# Mutating a nanobody against a bacterial aminotransferase domain protein

The target was a bacterial aminotransferase class I/class II domain-containing protein.

Target sequence: MEDYVKEVMEKSKPKLEEFLKTKQISFYPSSANFLMLKIQNPDNIIESLKSKGILVRPKKDSNGKDAVRISIGTLKDTERFIGAFSEILDKGI

Starting nanobody (numbered sequentially, like the target): QLQLVESGGGLVQAGGSMRLSCAASRNINKKWVGWHRQAPGKQRELVAKIYSGITMYADSVKGRFTISRDNTKNTVYLQMNSLKVEDTAVYYCAAYDFKRDATYWGQGTQVTVSS

Co-folded model of the target and the binder:
Amino acid sequence: MEDYVKEVMEKSKPKLEEFLKTKQISFYPSSANFLMLKIQNPDNIIESLKSKGILVRPKKDSNGKDAVRISIGTLKDTERFIGAFSEILDKGI
Amino acid sequence: QLQLVESGGGLVQAGGSMRLSCAASRNINKKWVGWHRQAPGKQRELVAKIYSGITMYADSVKGRFTISRDNTKNTVYLQMNSLKVEDTAVYYCAAYDFKRDATYWGQGTQVTVSS
Repeated sequence: MEDYVKEVMEKSKPKLEEFLKTKQISFYPSSANFLMLKIQNPDNIIESLKSKGILVRPKKDSNGKDAVRISIGTLKDTERFIGAFSEILDKGI
Repeated sequence: QLQLVESGGGLVQAGGSMRLSCAASRNINKKWVGWHRQAPGKQRELVAKIYSGITMYADSVKGRFTISRDNTKNTVYLQMNSLKVEDTAVYYCAAYDFKRDATYWGQGTQVTVSS
């Protein structure tokens, strides 16, 4: 039916979830085309991603704790996010 | 230039606790900051690091060590509990600056765990 929906749900989302699990970044379960990452005080992460051309949204969860919303699109966009975030996480000391 | 000064090292008995401090001469809010250690005859290894709300630990210290920061004092702490002889090393504070693509190191502080 919709090749884009299959790409998002069957390729992009699983790839993003596996990456986050490998980096031990917690996220809320989601059946939608986004994930909510459990990152406290996320302003510096958001700004670092912005400097790499990746825009993500700060949010609050239902308990008022900080979160970061990641929209899930094409596999290409997902790989670009993974690359940028890996660079931030792995380039640290 | 960013300068890092470690303190809090010394001698402690196995099973004991110790807290290391790393004071930075400039703001460290937008940097990875963390601790490496080097035991005699071994390569320097990451112990713990913190950036924004993300912490990462070496498997060998997970559950025993806690990294934290006080941004109002430009200081990062390493709380070391349940110390083992294998934790004996020189501990170095390090900070990575994304804008300059540069890592800054302290001079190190000796931690010695006796049985």

All structures and binding effects described here were computed, not measured.

## Trial 1: N29T

N29T, in CDR1, was predicted to be tolerated, and the starting design stayed in place. The binder's Asn29 had a backbone hydrogen bond to target Asn44, and Thr29 kept it. A bond made by the main chain probably depended little on which of these side chains was attached.

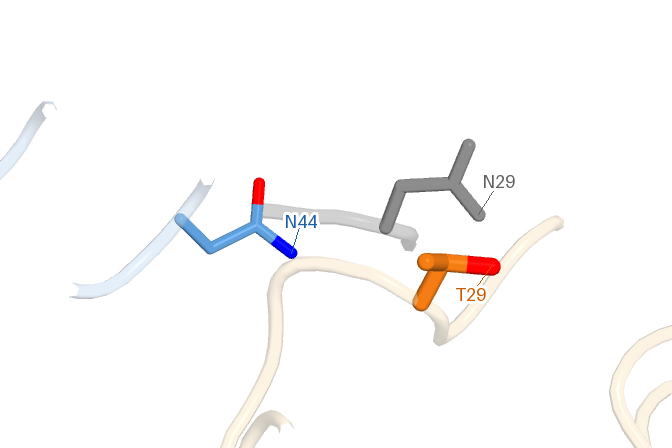
N29T beside target Asn44, with the old side chain in gray, the new one in orange and the target in blue. Only one of the repeated predictions is pictured each time, with dashes for its possible hydrogen bonds; the text follows the consensus of the predictions, so the two can differ.

## Trial 2: A95L

A95L left the ranking about level and was not kept. Alanine and leucine at this CDR3 position both only grazed target Ile93. Elsewhere, binder Lys30 gained contact with target Asn44 and binder Ser52 with target Ile45, without evident benefit.

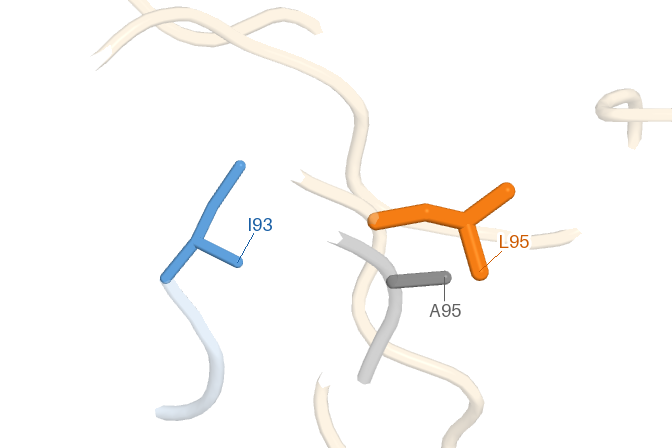
A95L near target Ile93.

## Trial 3: Y51F/M56L/F98S/T103N

Y51F/M56L/F98S/T103N ranked higher and became the best design so far. In CDR2, Phe51 lost the tyrosine's hydrogen bond to target Ser48, but its ring stayed against target Ile45 and Ile88 and also met Asn44. Where Met56 had rested on target Leu89, Leu56 lay against Lys23 and Gln24. Binder Ser52 gained packing on target Asn44 and Ile45, plus a hydrogen bond to the Ile45 backbone.

In CDR3, Ser98 gave up the phenylalanine's contact with target Ile88. Asn103 still leaned on target Ile93, as the threonine had, and added a hydrogen bond to its backbone. Because the four mutations arrived together, none could be credited alone.

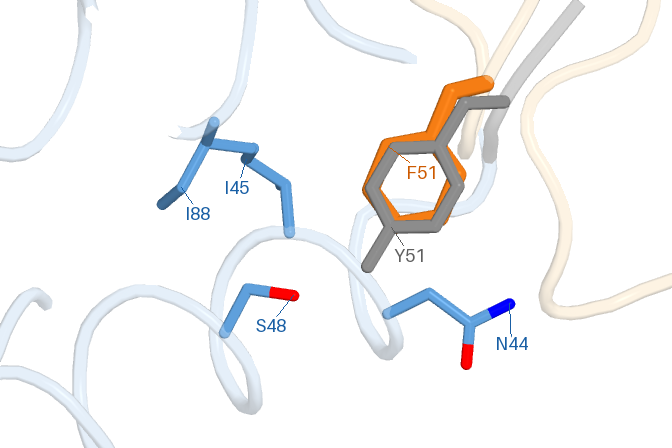
Y51F among target Asn44, Ile45, Ser48 and Ile88.

## Trial 4: L56T

Predicted affinity fell with L56T, so the leucine stayed. Leu56 had packed against target Lys23 and Gln24, whereas Thr56 found no lasting partner. Binder Trp32 also lost contact with target Leu89. The shorter, beta-branched threonine probably could not reach the surface that leucine covered.

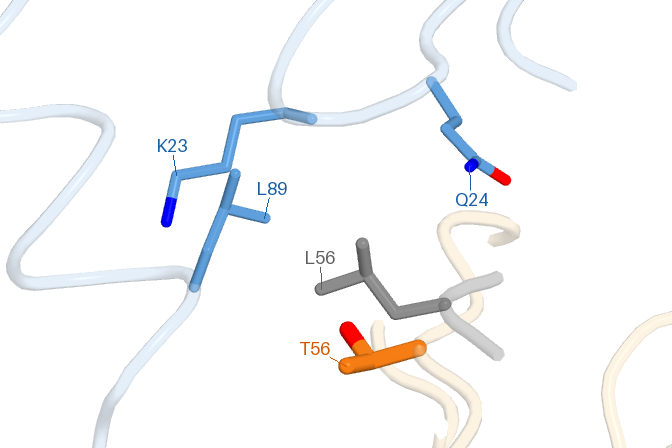
L56T with target Lys23, Gln24 and Leu89.

## Trial 5: G53Q

G53Q was predicted to be severely damaging and was discarded. Gly53 in CDR2 had only brushed the target loop of Ile39, Gln40 and Asn41. The mutant could not be placed reliably on the target, so its contacts were unknown. A side chain here may have been too crowded, or the turn may have needed glycine's backbone flexibility.

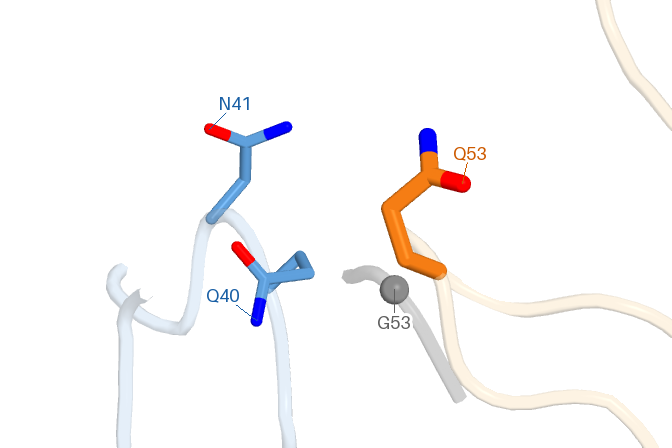
G53Q next to target Gln40 and Asn41.

## Trial 6: L56N

The L56N variant was expected to be a weaker binder and was dropped. Asn56 only skimmed target Lys23 and Gln24, and binder Ser52 lost its packing on target Asn44 and its hydrogen bond to the Ile45 backbone. Asparagine is close to leucine in shape, which suggested that a small polar amide packed less well here than a hydrocarbon branch.

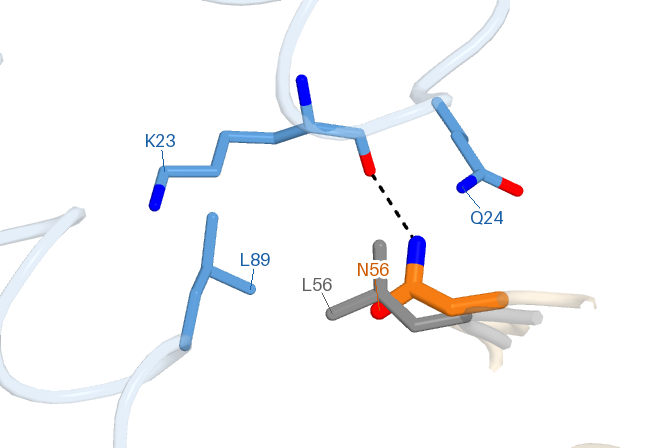
L56N with target Lys23, Gln24 and Leu89.

## Trial 7: N103L

N103L ranked lower, and the binder kept Asn103. Leucine preserved the packing against target Ile93 but could not hydrogen bond to its backbone. Ile93 ends the target chain as modelled, and its polar main-chain atoms probably favored an amide partner.

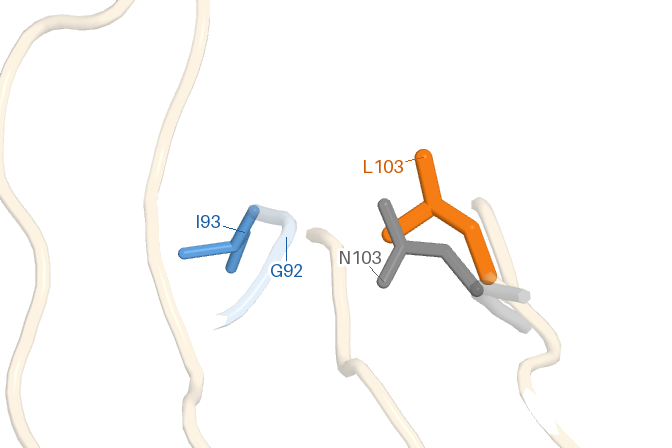
N103L beside target Gly92 and Ile93.

## Trial 8: S52T

S52T was predicted to be damaging and was not adopted. Binder Ser52 had hydrogen bonded to the backbones of target Asn41, Asn44 and Ile45, around the start of a helix, and packed against the last two. Thr52 retained only the packing on Asn44. The first turn of a helix offers unpaired backbone groups to a hydroxyl, and threonine's extra methyl likely spoiled that close fit.

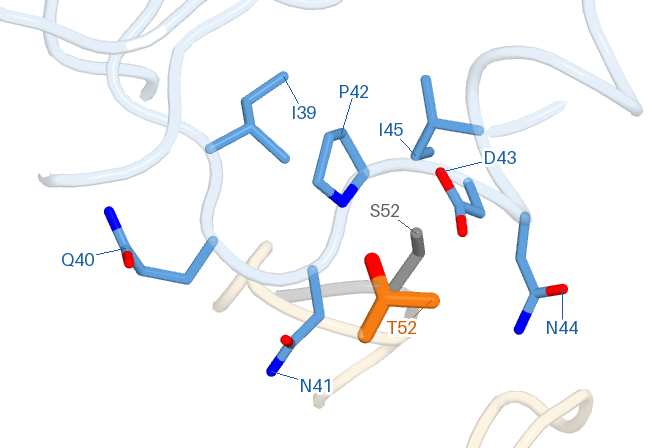
S52T along the target stretch from Ile39 to Ile45.

## Trial 9: K31M

With K31M, predicted affinity rose, making this the best design so far. Neither lysine nor methionine at this CDR1 position held a stable contact with the target, so direct contacts did not explain the gain. The effect may have been indirect: binder Asp101 formed a salt bridge with target Lys91, and binder Asn103 gained packing on target Gly92.

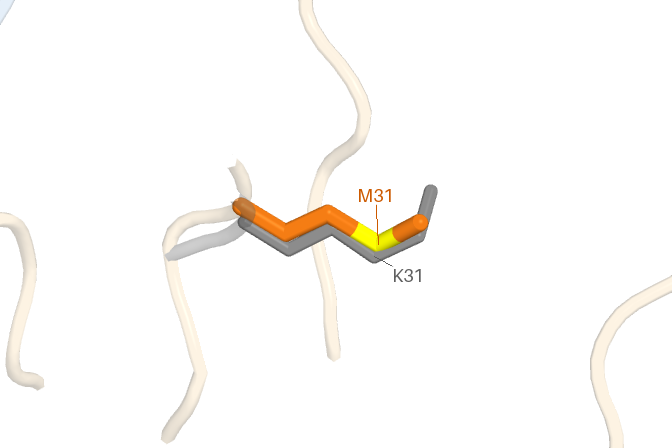
K31M, with no target residue close enough to be drawn.

## Trial 10: Y57T

Y57T made little difference to the ranking, and Tyr57 was retained. Both residues hydrogen bonded to target Gln24 through their own backbone, so the aromatic ring appeared dispensable. Binder Lys62 lost its contact with the same glutamine at no clear cost.

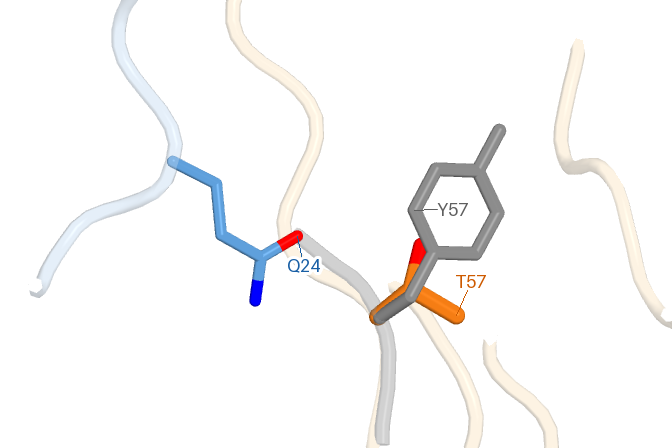
Y57T beside target Gln24.

## Trial 11: Y96L

Y96L ranked far lower and was rejected. Tyr96 in CDR3 had lain across target Lys91, Gly92 and Ile93, while Leu96 missed Gly92. The salt bridge from binder Asp101 disappeared, as did binder Ala94's contact with Ile93 and binder Ser52's hydrogen bond to target Asn44. New contacts from binder Trp32, Lys49 and Gly53 did not compensate. A broad, flat ring probably covered the target's tail better than a branched side chain could.

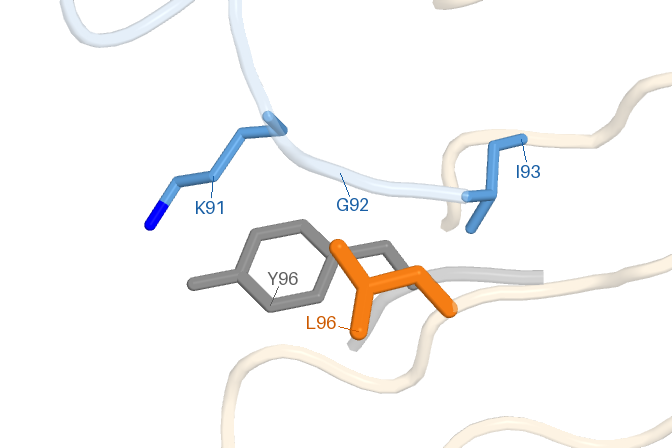
Y96L against target Lys91, Gly92 and Ile93.

## Trial 12: A94W

Predicted affinity fell sharply with A94W, so the alanine remained. Binder Ala94 had touched target Ile93, and Trp94 reached Gly92 as well. However, binder Trp32, Lys49 and Tyr96 all lost contact with Ile93. The indole seemed to fill the space in which that isoleucine had nestled.

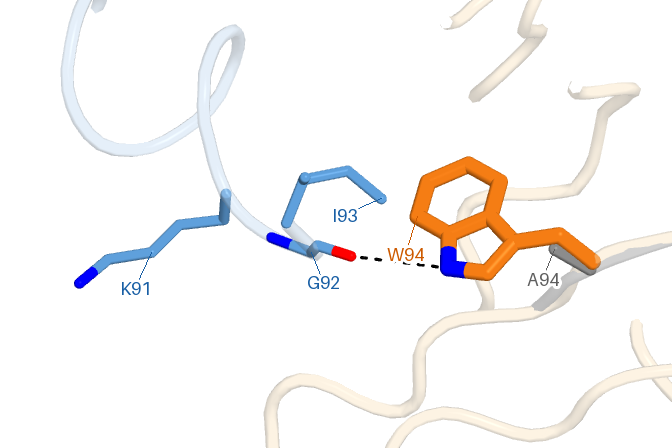
A94W with target Lys91, Gly92 and Ile93.

## Trial 13: W32T

W32T was predicted to be advantageous and was carried into the best design so far. Trp32 in CDR1 had hydrogen bonded to the backbone of target Ile88 and packed against Ile88, Leu89 and Ile93. Thr32 touched only Ile93, with which binder Lys49 lost contact, while binder Ile54 newly reached target Ile25. The smaller residue may have let CDR2 settle more comfortably, but the contacts alone did not account for the improvement.

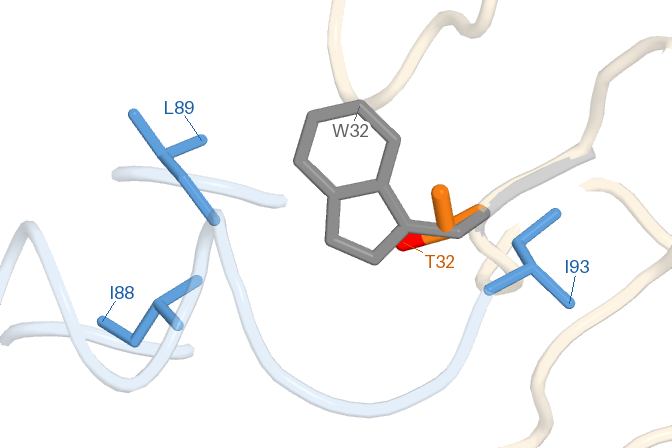
W32T near target Ile88, Leu89 and Ile93.

## Trial 14: L56H

L56H was predicted to be tolerated but offered no gain, so Leu56 stayed. Histidine let go of target Lys23 while still packing against Gln24. Taken with the threonine and asparagine results, this suggested that firm contact with Gln24 mattered more than a purely hydrophobic side chain.

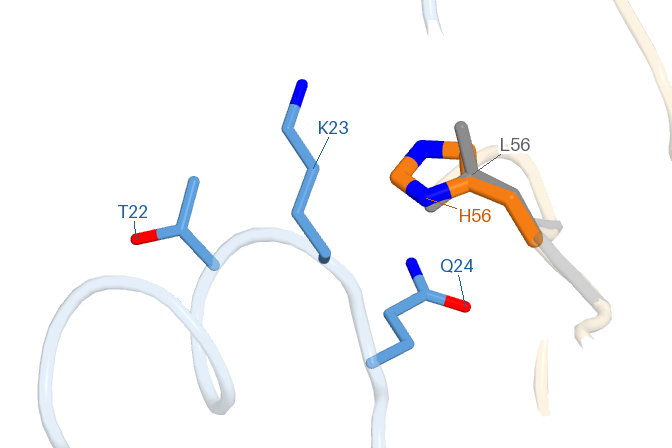
L56H beside target Thr22, Lys23 and Gln24.

## Trial 15: N29L/L56P/A94G/Y96V

The N29L/L56P/A94G/Y96V variant was expected to be a much weaker binder and was set aside. Leu29 lost the backbone hydrogen bond to target Asn44, and Pro56 only grazed target Lys23 and Gln24. In CDR3, Gly94 scarcely reached target Ile93, and Val96 kept target Gly92 and Ile93 but lost Lys91.

Binder Phe51 also came away from target Asn44 and Ile88, and binder Ser52 traded its hydrogen bond to target Asn41 for bonding to Gln40. The binder appeared to have shifted, and no single mutation could be blamed.

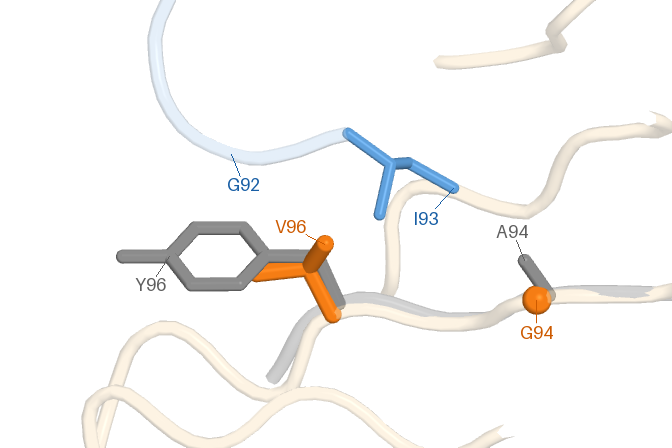
Y96V and A94G near target Gly92 and Ile93, with the old binder laid onto the new pose.

## Trial 16: G34L

G34L ranked far below the best design so far and was not kept. Gly34 in CDR1 had made only slight contact with target Ile93. Leu34 packed against it, and binder His36 gained a hydrogen bond to its backbone. In exchange, binder Thr32 and Tyr96 lost Ile93, and binder Asn103 lost target Gly92. As with A94W, added bulk probably displaced the target's tail.

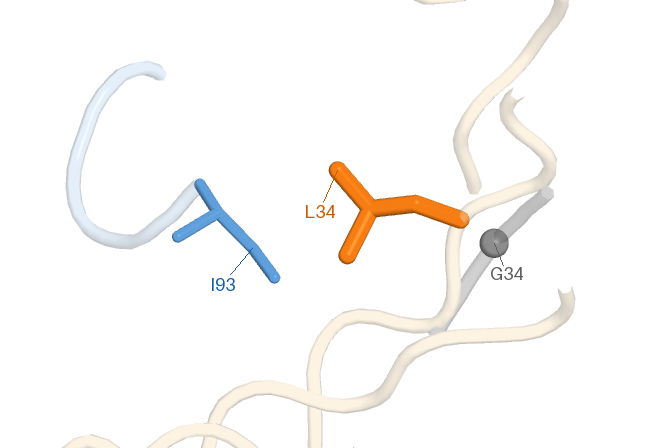
G34L next to target Ile93.

## Trial 17: Y96T

Y96T lowered predicted affinity, leaving Tyr96 in place. Thr96 packed only against target Gly92 and hydrogen bonded to the Ile93 backbone, while binder Asn103 lost those same two interactions. Binder Ser98 picked up target Lys91. The new hydrogen bond thus looked like a swap that did not repay the loss of the ring.

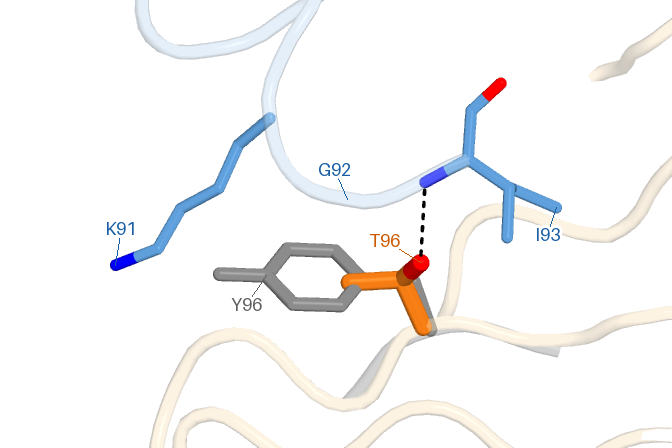
Y96T against target Lys91, Gly92 and Ile93.

## Trial 18: T32W/L56I/S98F/N103T

T32W/L56I/S98F/N103T, which restored three starting residues, was predicted to be damaging and was dropped. Trp32 regained its hydrogen bond to target Ile88 and its packing on Ile88 and Leu89, and Phe98 lay against target Ile88 and Lys91. However, Ile56 only brushed target Lys23, Gln24 and Leu89, and Thr103 lost the hydrogen bond and close packing at the target's tail. The result agreed with the single mutations at 32, 56 and 103, although the individual effects could not be separated.

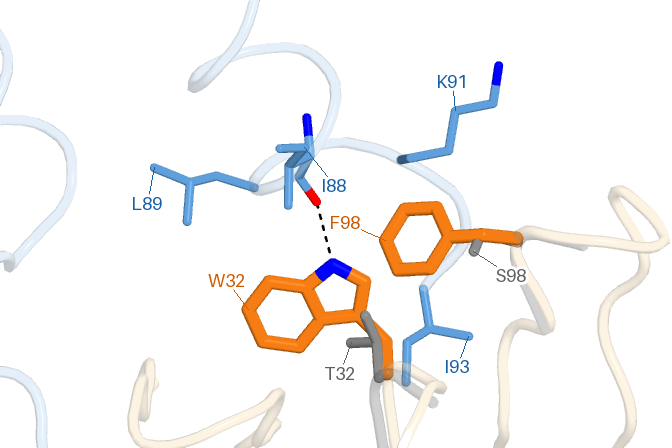
T32W and S98F with target Ile88, Leu89, Lys91 and Ile93.

## Trial 19: F51R

Predicted affinity fell steeply with F51R, and the phenylalanine was retained. Arg51 hydrogen bonded to target Asn44, Ser48 and the Ile88 backbone, but gave up the ring's packing on Asn44, Ile45 and Ile88. Binder Asn29 and Ser52 both lost their hydrogen bonds to Asn44. The new polar bonds probably could not pay for placing a charge on a largely hydrophobic patch.

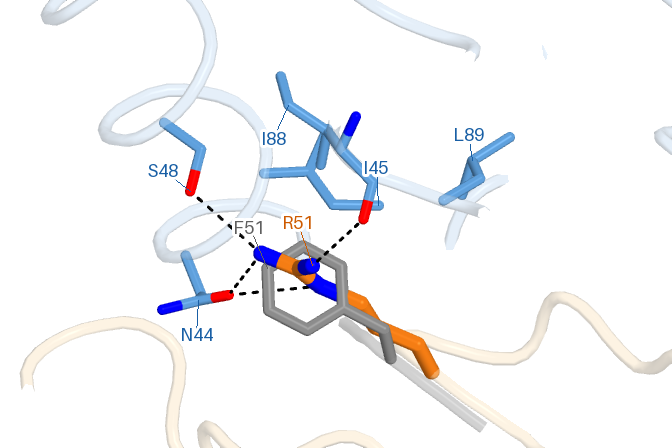
F51R among target Asn44, Ile45, Ser48, Ile88 and Leu89.

## The final design: K31M/W32T/Y51F/M56L/F98S/T103N

The best design overall came from trial 13 and included the mutations from trials 3 and 9. It ranked far higher than the start, and its interface was predicted with confidence.

Final sequence: QLQLVESGGGLVQAGGSMRLSCAASRNINKMTVGWHRQAPGKQRELVAKIFSGITLYADSVKGRFTISRDNTKNTVYLQMNSLKVEDTAVYYCAAYDSKRDANYWGQGTQVTVSS

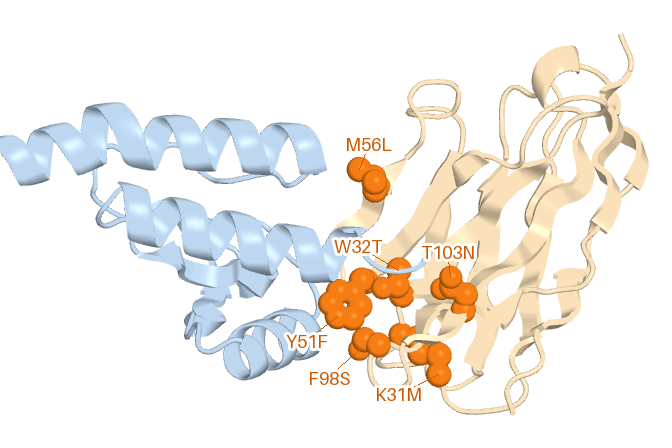
The final complex, with the target in pale blue, the binder in pale orange and the side chains that differ from the start as orange spheres.

## What this target wanted from a binder

In the models, CDR2 carried one part of the interface. The predictions favored an aromatic ring at binder position 51 against target Ile45 and Ile88, serine at 52 to bond with the start of the helix, and glycine at 53. Position 56 did best with a side chain able to pack on target Gln24, such as leucine or histidine. Binder Ile54, never mutated, sat against target Ile25, Ile39, Ile45, Phe85 and Leu89.

The other part cradled the target's tail, from Lys91 to Ile93. Here the predictions favored a binder with small residues at 34 and 94 to leave room, tyrosine at 96 to span the tail, asparagine at 103 to bond with its backbone, and threonine over tryptophan at 32. Methionine was preferred to lysine at 31 for unclear reasons, while positions 29 and 57, which bonded through their backbones, accepted threonine.

The predictions argued against added bulk at 34, 52, 53 and 94, arginine at 51, short polar residues at 56, and removal of the ring at 96. Extra contacts at a mutated residue were a poor guide when its neighbors lost theirs.